# Reading a nanobody interface on microtubule-actin cross-linking factor 1

The target, a segment of microtubule-actin cross-linking factor 1: GPGGHMANFDFDVWRKKYMRWMNHKKSRVMDFFRRIDKDQDGKITRQEFIDGILASKFPTTKLEMTAVADIFDRDGDGYIDYYEFVAALHP

The starting nanobody: EVQLVESGGGLVQTGDSLRLSCAASGSTEPFLLMAWFRQAPGKQRELVARVFRAGTTVYADFAKVRFTISRDTAKQTVYLQMSSLRPEDTAVYYCAVLHNFRYYWGQGTQVTVSS

Predicted complex (target, then binder):
């Protein structure tokens, strides 16, 4: 059947793993996404966001990245507000 | 607690149409996103379509022509209108919502499309 605990994605769990990993690598999340954001408007494409984190080798899955992208693509236009994402990492 | 109840699945013939419904409860605010996923035997769960609170819809490539997602915000209900059904659409279809940084899933409704 569907579900079990792994069917329900929980961002709070994911963000803690991500921040621990970024701190270990001594990498600043804001700087990473600013490098991708060519027009510096605080937004990058959904694909750039997903590909960027997967390329950084953080151990996560495409399904988890889809859930994270859905959270931060707030108006559904295919862009991620990475300022909002970074703020959510430090609640 | 968010609860999702799918309905509308069943056995149909190739070429038929079918409308799935999913009633969501557990939030006083409209969900940011409501979606349909599907899972065929032996395959991974895959997105079919999503609809955001703002009304924007996003479809998987296979669904763009034949399926339509919509939502009724007052009823907190999402629908999937499926047309020109094919045997490869056979799957359990799951309703999902995004609420408070969490994805929640329904129990699923079986759609079986015979030749």
């Amino acid at each position: 059947g569907p579900g079990g605990h792994m069917a329900n994605f929980d961002f709070d769990v994911w963000r803690k793993k991500y921040m621990r990993w970024m701190n270990h690598k001594k990498s600043r999340v804001m700087d990473f996404f600013r490098r991708i954001d060519k027009d510096q408007d605080g937004k990058i494409t959904r694909q750039e966001f997903i590909d960027g984190i997967l390329a950084s080798k953080f151990p996560t899955t495409k399904l988890e990245m889809t859930a994270v992208a859905d959270i931060f693509d707030r108006d559904g236009d295919g862009y991620i507000d990475y300022y909002e994402f970074v703020a959510a990492l430090h609640p | 607690e968010v609860q999702l109840v799918e309905s509308g699945g069943g056995l149909v013939q190739t070429g038929d149409s079918l409308r799935l419904s999913c009633a969501a409860s557990g939030s006083t605010e409209p969900f940011l996103l409501m979606a349909w996923f599907r899972q065929a035997p032996g395959k991974q769960r895959e997105l079919v379509a999503r609809v955001f609170r703002a009304g924007t819809t996003v479809y998987a490539d296979f669904a763009k022509v034949r399926f339509t997602i919509s939502r009724d915000t007052a009823k907190q209900t999402v629908y999937l209108q499926m047309s020109s059904l094919r045997p490869e659409d056979t799957a359990v279809y799951y309703c999902a919502v995004l609420h408070n940084f969490r994805y929640y899933w329904g129990q699923g409704t079986q759609v079986t499309v015979s030749s």

The site centers on the target's helical Ala67, Asp70 and Ile71, flanked by a loop at Arg74 to Gly76 and an N-terminal stretch around Asp10 and Phe11. Initially, the binder's CDR1 touches the helix and loop, CDR2 reaches Asp70 and the loop, and CDR3 spans the helix and N-terminal stretch.

Every structure and binding outcome here is computed, not measured. Residues are numbered sequentially along each chain, not by an antibody scheme. All substitutions are in the binder, and each mutant is built from and compared with the template, the best design so far.

## 1. p.Phe52Leu

Phe52, in CDR2, rests against the target's Gly76. Give me a call on p.Phe52Leu: keep, cut, or indifferent?

Result: Cut; predicted binding worsens sharply.

No reliable pose emerges. In this template, leucine may fail to replace a flat ring lying against the target's backbone.

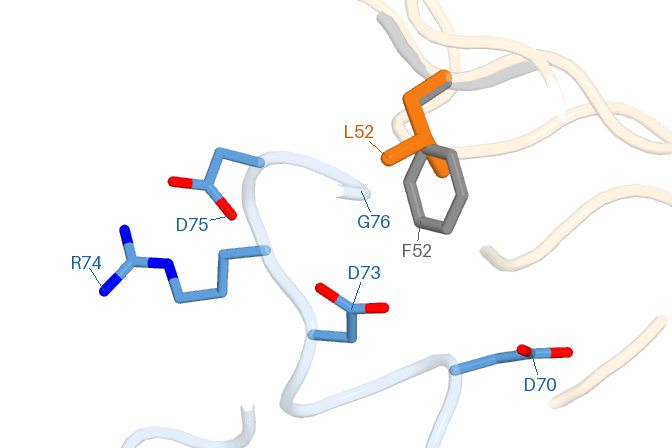
Position 52 with p.Phe52Leu overlaid on the template's pose near target Asp75 and Gly76, with the old side chain gray, the new orange and target residues blue. Here and below, any dashes link polar atoms that lie close in one sampled model; the text follows the consensus of the predictions, so the two can differ.

## 2. p.Arg50Lys

Arg50, in CDR2, forms a salt bridge with the target's Asp70 but sits near its like-charged Arg46. How does p.Arg50Lys stack up against the template on predicted binding?

Result: Ahead of it, and this mutant becomes the template.

Lys50 keeps both relationships, while framework Trp105 gains contact with the target's Met6. Lysine's smaller charged group may fit more comfortably beside Arg46.

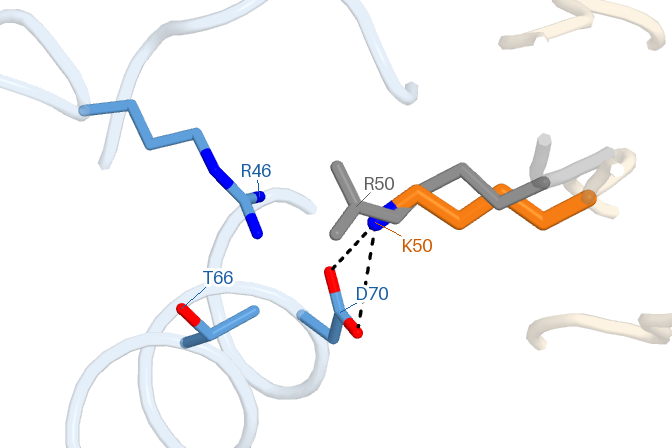
The p.Arg50Lys substitution with target Arg46, Thr66 and Asp70.

## 3. p.Glu29Ser, p.Phe52Leu, p.Ala54Ser and p.Phe101Leu

Glu29, in CDR1, has no stable contact. In CDR2, Phe52 touches the target's Asp75 and Gly76, and Ala54 touches Asp75. Phe101, in CDR3, nestles against the target's Phe11, Ile71 and Phe72. What happens to predicted binding when all four change?

Result: It likely goes up greatly, and all four substitutions carry forward.

The pose shifts. Neither serine makes a lasting contact, Leu52 retains Asp75, and Leu101 touches Phe11 and Ile71 while forming a backbone hydrogen bond with Phe11. The binder's Tyr103 gains a backbone bond with the target's Phe9, and framework Phe37 and Arg45 reach the target's Thr66 and Leu63, respectively. The binder's Leu32 loses its contacts, and Thr56 its hydrogen bond.

Better backbone pairing may explain the gain, but no single substitution earns the credit. Notice that p.Phe52Leu fared badly alone: context matters.

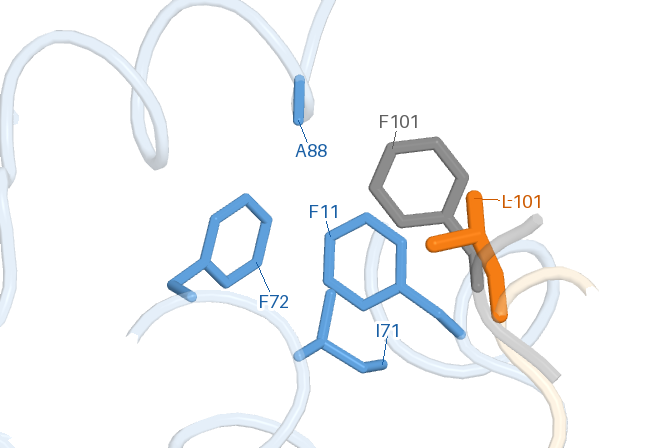
The p.Phe101Leu substitution with target Phe11, Ile71 and Phe72.

## 4. p.Tyr104Asn

Tyr104, in CDR3, lies against the target's Asn8. May I ask whether p.Tyr104Asn is predicted to bind less or more avidly than the template?

Result: Far less avidly, by prediction; the template stays.

The complex has no dependable pose. A small amide probably cannot replace the ring's broad surface.

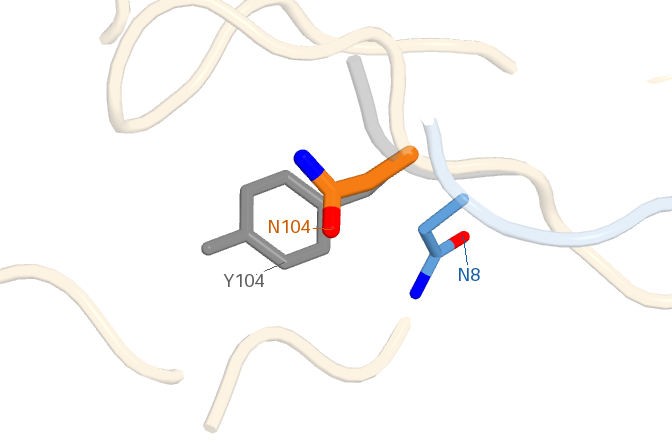
The p.Tyr104Asn mutant overlaid on the template's pose beside target Asn8.

## 5. p.Lys50Glu, p.Leu52Tyr, p.Leu98His and p.Tyr103Ile

Lys50 pairs with the target's Asp70, and Leu52 touches Asp75. In CDR3, Leu98 covers the target's Asp70 and Ile71, while Tyr103 contacts Phe9, Ala67 and Asp70, hydrogen-bonding to Phe9 and Asp70. Does this set do anything to predicted binding?

Result: Yes, it weakens predicted binding greatly and is dropped.

The binder lands elsewhere. Glu50 pairs with the target's Arg34, Tyr52 meets Met30, Val86 and Ala87, His98 hydrogen-bonds to Asp81, and Ile103 touches Gly42 and Tyr83. Changing three partners of Asp70 at once plausibly dismantles the original site.

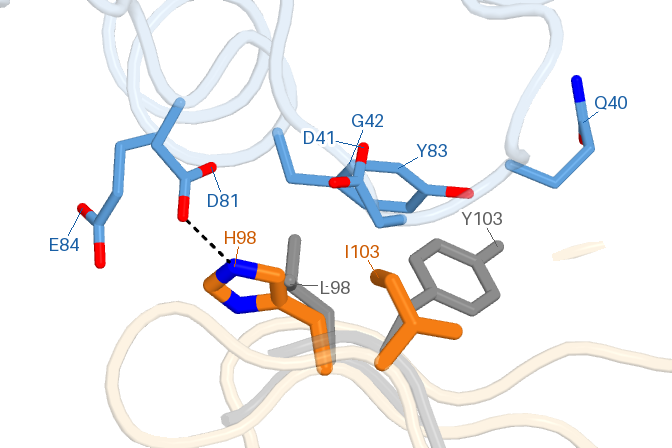
The p.Tyr103Ile and p.Leu98His substitutions, with the template laid onto the mutant's pose, near target Gly42, Asp81, Tyr83 and Glu84.

## 6. p.Lys50Arg

Lys50 bridges to the target's Asp70, close to its Arg46. Is the binder predicted to bind better with p.Lys50Arg?

Result: No, predicted binding is worse, so lysine stays.

Arginine has the same salt bridge and the same positive neighbor, so the contacts alone do not explain the difference. The preference for lysine does hold across two backgrounds.

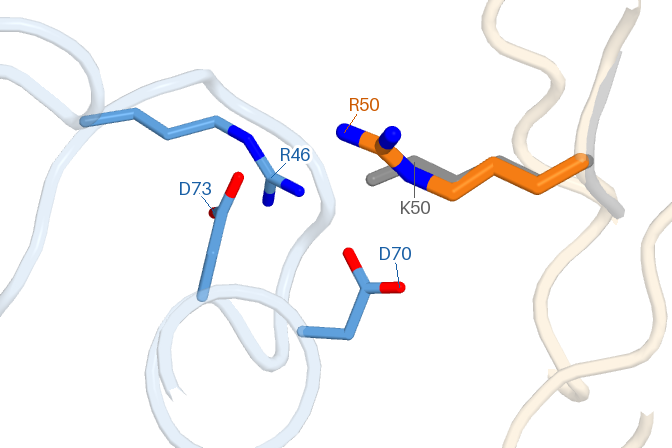
The p.Lys50Arg substitution with target Arg46, Asp70 and Asp73.

## 7. p.Lys50Glu and p.Tyr103Met

Both old residues engage the target's Asp70, Lys50 by charge and Tyr103 by a hydrogen bond. Your call on this pair: keep, cut, or indifferent?

Result: Cut; computed binding worsens greatly.

No credible pose appears. Glutamate would face another acid, and methionine has neither ring nor hydroxyl; either could be responsible.

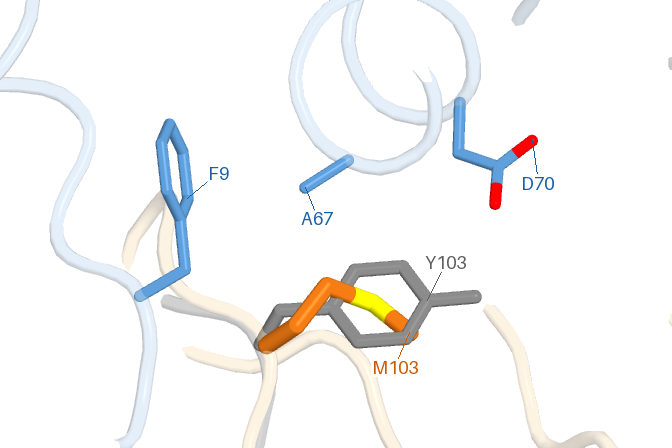
The p.Tyr103Met substitution overlaid on the template's pose near target Phe9, Ala67 and Asp70.

## 8. p.Tyr103Phe

Tyr103 sits against the target's Phe9 and Ala67 and hydrogen-bonds to Asp70. How does p.Tyr103Phe, which removes only the hydroxyl, stack up in the prediction?

Result: Far behind the template in predicted binding, and set aside.

The model finds no convincing placement. Because the ring remains, this suggests that the hydroxyl's bond to Asp70 is central.

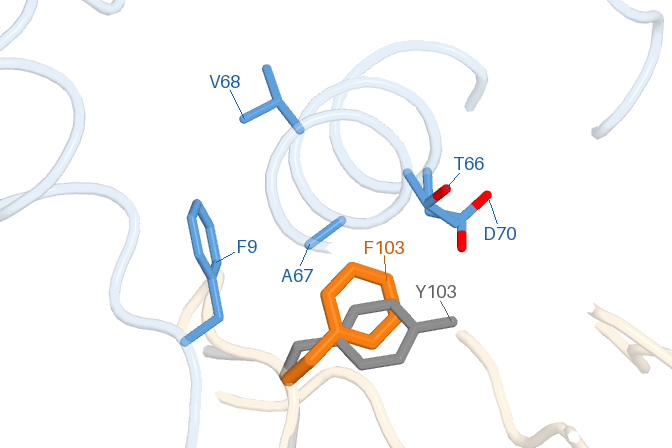
The p.Tyr103Phe mutant overlaid on the template's pose near target Phe9, Ala67 and Asp70.

## 9. p.Tyr104Gln

Tyr104 leans on the target's Asn8. What happens to predicted binding with p.Tyr104Gln?

Result: It likely goes down steeply; tyrosine stays.

The pose is uncertain. An amide longer than asparagine is no remedy, suggesting that the ring supports this contact or the shape of CDR3.

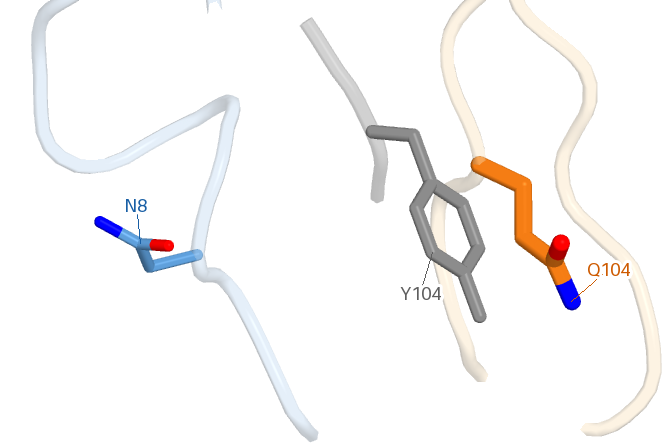
The p.Tyr104Gln substitution beside target Asn8.

## 10. p.Val58Leu, p.Leu98Trp, p.Arg102Tyr and p.Tyr104Asn

Val58, in CDR2, grazes the target's Gly76. In CDR3, Leu98 covers the target's Asp70 and Ile71, Arg102 forms a salt bridge with Asp10, and Tyr104 touches Asn8. Would you expect this mutant to bind less or more avidly?

Result: Much less avidly in the model; none of these is kept.

No trustworthy pose results. Since p.Tyr104Asn was damaging alone, we learn little about its companions.

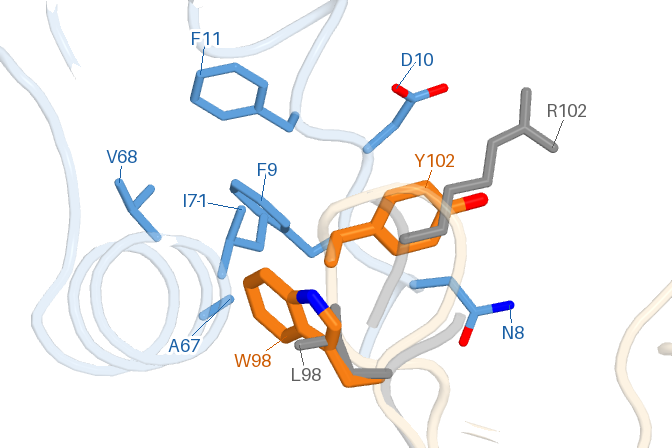
The p.Leu98Trp and p.Arg102Tyr substitutions overlaid on the template's pose near target Asp10, Phe11 and Ile71.

## 11. p.Thr56Leu, p.Leu101Phe, p.Arg102Ala and p.Tyr103Ile

Thr56, in CDR2, brushes the target's Asp75. Leu101 engages the target's Phe11 and Ile71, Arg102 pairs with Asp10, and Tyr103 bonds to Phe9 and Asp70. Do these substitutions do anything to modelled binding?

Result: Yes, they weaken modelled binding severely and are discarded.

The binder has no settled position. Losing the Tyr103 hydroxyl could suffice, though the other changes may contribute.

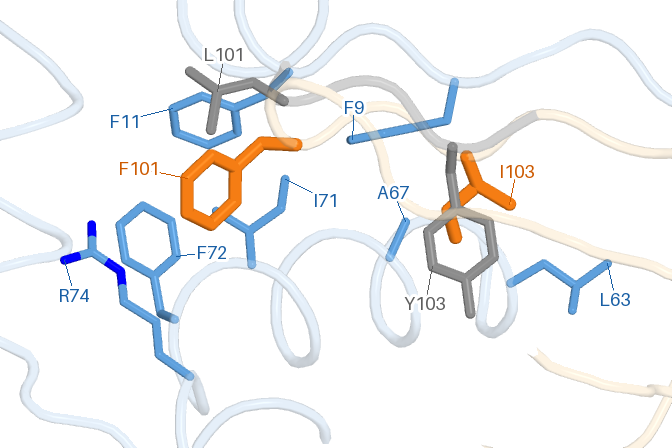
The p.Leu101Phe and p.Tyr103Ile substitutions overlaid on the template's pose near target Phe9, Phe11, Ala67 and Ile71.

## 12. p.Lys50Arg, p.Arg53Ser, p.Ser54Asp and p.Val58Leu

All four positions lie in CDR2. Lys50 pairs with the target's Asp70, Val58 skims Gly76, and Arg53 and Ser54 have no lasting contacts. Is the mutant predicted to bind better?

Result: No, predicted binding is much worse; the template stands.

No reliable pose is found. Arginine at 50 is already disfavored, and Asp54 might add repulsion near the target's acidic loop, but neither effect is isolated here.

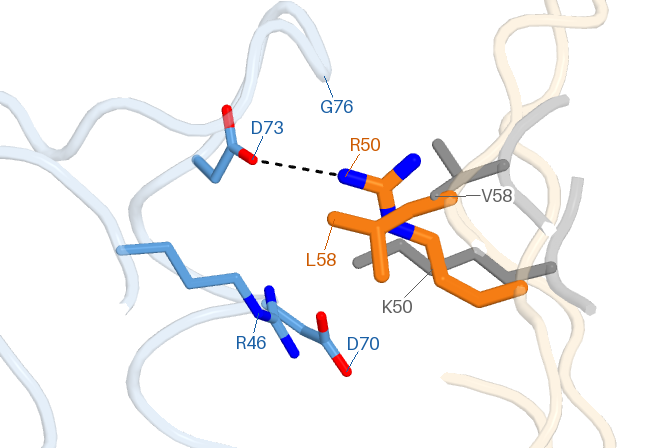
The p.Lys50Arg and p.Val58Leu substitutions with target Arg46, Asp70, Asp73 and Gly76.

## 13. p.Leu101Ser and p.Arg102Asn

Leu101 touches the target's Phe11 and Ile71 and bonds to the Phe11 backbone; Arg102 pairs with Asp10. Give me a call: keep, cut, or indifferent?

Result: Cut; predicted binding falls a long way.

Ser101 keeps the backbone bond and Phe11 contact but loses Ile71. Asn102 only skims the target's Phe9, Asp10 and Phe11. The lost charge, a polar group in a greasy spot, or both may be costly.

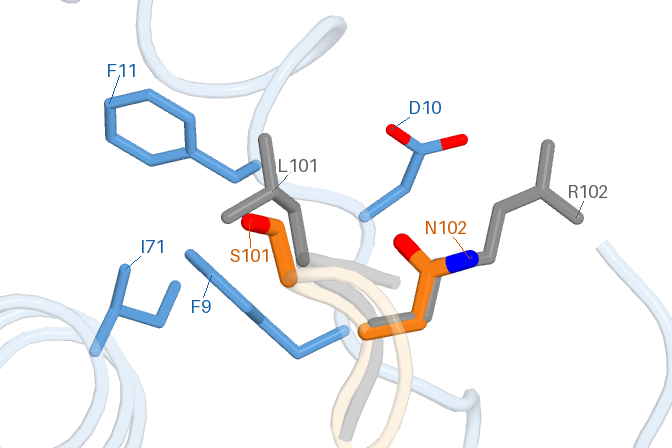
The p.Leu101Ser and p.Arg102Asn substitutions with target Phe9, Asp10, Phe11 and Ile71.

## 14. p.Leu52Glu

Leu52 rests on the target's Asp75. How does p.Leu52Glu compare with the template on predicted binding?

Result: Far behind it, so leucine remains.

The model cannot place the binder with confidence. A carboxylate facing the target's Asp73 and Asp75 is probably repelled.

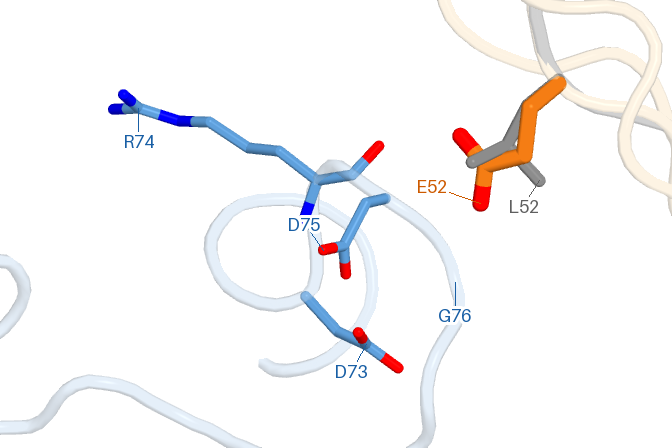
The p.Leu52Glu mutant overlaid on the template's pose near target Asp73, Arg74, Asp75 and Gly76.

## 15. p.Leu101Ala and p.Arg102Lys

Leu101 contacts the target's Phe11 and Ile71, and Arg102 holds its salt bridge with Asp10. What happens to predicted binding with this pair?

Result: It likely stays put, and the template is unchanged.

Ala101 retains only the backbone bond to Phe11. Lys102 touches Asp10 without a salt bridge, and the binder's Phe37 gains the target's Leu63. Compared with mutant 13, this suggests that a nonpolar residue at 101, a positive one at 102, or both matter more than the exact side-chain contacts.

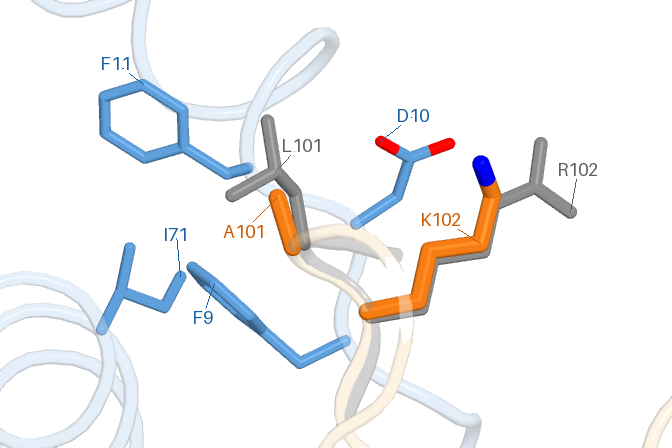
The p.Leu101Ala and p.Arg102Lys substitutions with target Phe9, Asp10, Phe11 and Ile71.

## 16. p.Leu32Phe, p.Lys50Arg, p.Arg53Ser and p.Val58Leu

Leu32, in CDR1, and Arg53 make no persistent contact. Lys50 pairs with the target's Asp70, and Val58 grazes Gly76. May I ask whether this mutant is predicted to bind less or more avidly?

Result: Far less avidly, as computed; it is not retained.

Phe32 reaches the target's Arg74, Arg50 bridges Asp70 and Asp73, and Leu58 meets Arg46, while Ser53 stays free. The binder's Phe37 and Thr56 also gain contacts, but Leu52 loses the target's Asp75, and Tyr103 no longer presses against Phe9. The added bulk may pull the binder off its better seating; new contacts need not help.

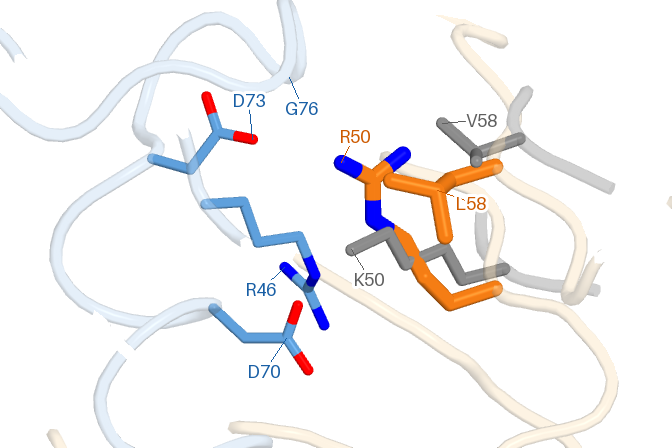
The p.Lys50Arg and p.Val58Leu substitutions with target Arg46, Asp70, Asp73 and Gly76.

## 17. p.Arg53Ser and p.Asn100Gly

Neither Arg53, in CDR2, nor Asn100, in CDR3, touches the target consistently. Does this pair do anything to predicted binding at all?

Result: Yes, it strengthens predicted binding, and this mutant becomes the template.

Neither new residue makes a stable contact, and Leu101 loses the target's Ile71, so contacts do not explain the gain. Glycine might ease the CDR3 turn, but the two effects cannot be separated.

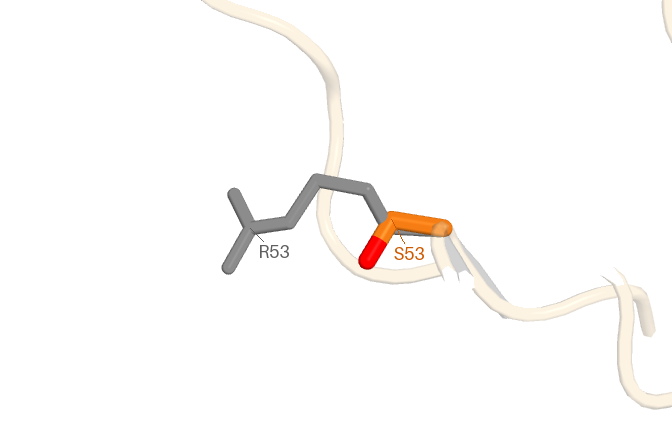
The p.Arg53Ser substitution, with no target residue close enough to be drawn.

## 18. p.Leu101Val and p.Tyr104Lys

Leu101 touches the target's Phe11 and bonds to its backbone; Tyr104 lies against Asn8. Is the binder predicted to bind better with this pair?

Result: No, predicted binding is far worse; both are dropped.

No dependable pose remains. The earlier results at 104 make the missing ring a likely cause, though branched valine may also contribute.

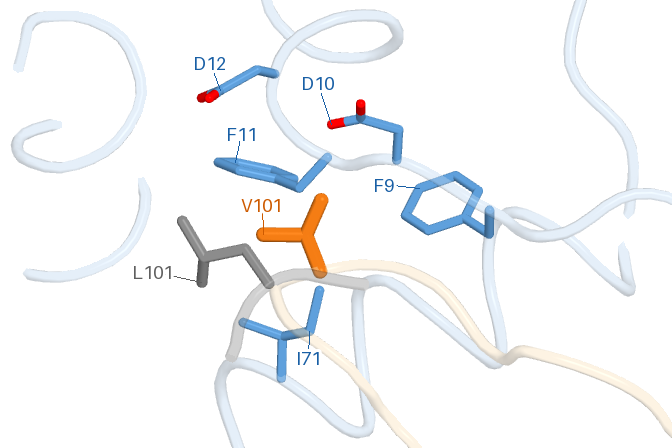
The p.Leu101Val substitution overlaid on the template's pose near target Asp10, Phe11 and Ile71.

## 19. p.Tyr103Arg

Tyr103 contacts the target's Phe9, Ala67 and Asp70, with hydrogen bonds to Phe9 and Asp70. Your call on p.Tyr103Arg: keep, cut, or indifferent?

Result: Cut; predicted binding worsens sharply.

The pose is unresolved. Arginine could in principle pair with Asp70, but this spot seems to need a ring and a hydroxyl together.

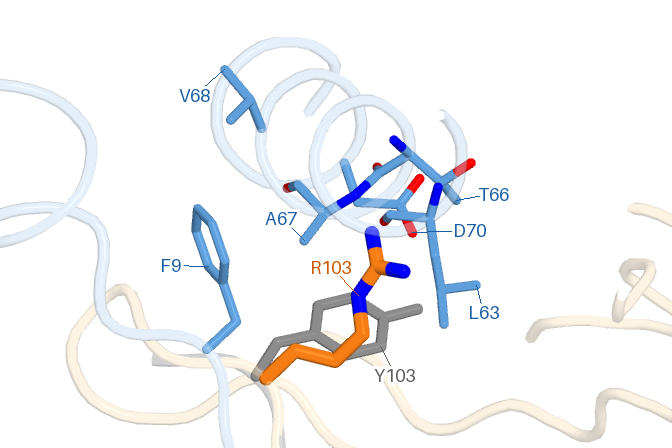
The p.Tyr103Arg mutant overlaid on the template's pose near target Phe9, Ala67 and Asp70.

## What the target wants

The best design overall is mutant 17: EVQLVESGGGLVQTGDSLRLSCAASGSTSPFLLMAWFRQAPGKQRELVAKVLSSGTTVYADFAKVRFTISRDTAKQTVYLQMSSLRPEDTAVYYCAVLHGLRYYWGQGTQVTVSS

It carries p.Glu29Ser, p.Arg50Lys, p.Phe52Leu, p.Arg53Ser, p.Ala54Ser, p.Asn100Gly and p.Phe101Leu. It is predicted to bind far better than the starting nanobody, with a confidently modelled interface.

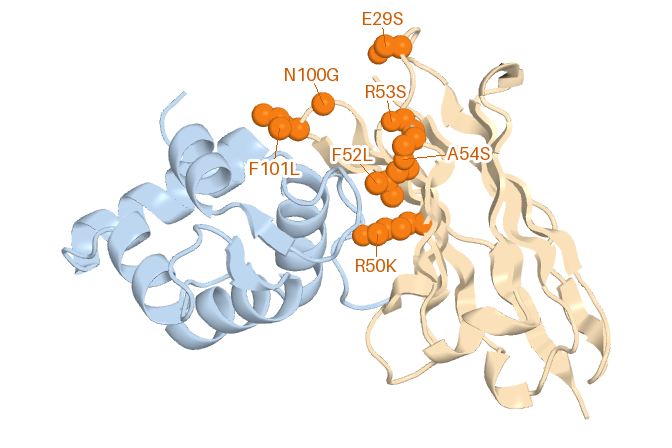
The whole final complex, with the target pale blue, the binder pale orange and side chains that differ from the start as orange spheres.

The predictions favor a binder that surrounds the target's Asp70, with lysine at 50 for a salt bridge, tyrosine at 103 for a hydrogen bond, and Leu33 and Leu98 alongside. They also favor CDR3 pairing, backbone to backbone, with the target's Phe9 and Phe11 through binder positions 103 and 101.

Around that core, the favored designs have tyrosine at 104 against the target's Asn8 and a positive residue at 102 beside Asp10. Leucine or alanine suits 101, although alanine is tested only together with Lys102. Leu52 meets the target's Asp75 in the final pose, and framework Phe37, Arg45, Tyr94 and Trp105 extend the contact over the target's Thr66, Leu63 and N-terminus.

The predictions argue against replacing either Tyr103 or Tyr104, restoring arginine at 50, placing an acid at 52, or putting small polar residues at both 101 and 102. An acid at 50 also looks unfavorable, though it appears only alongside a change at 103.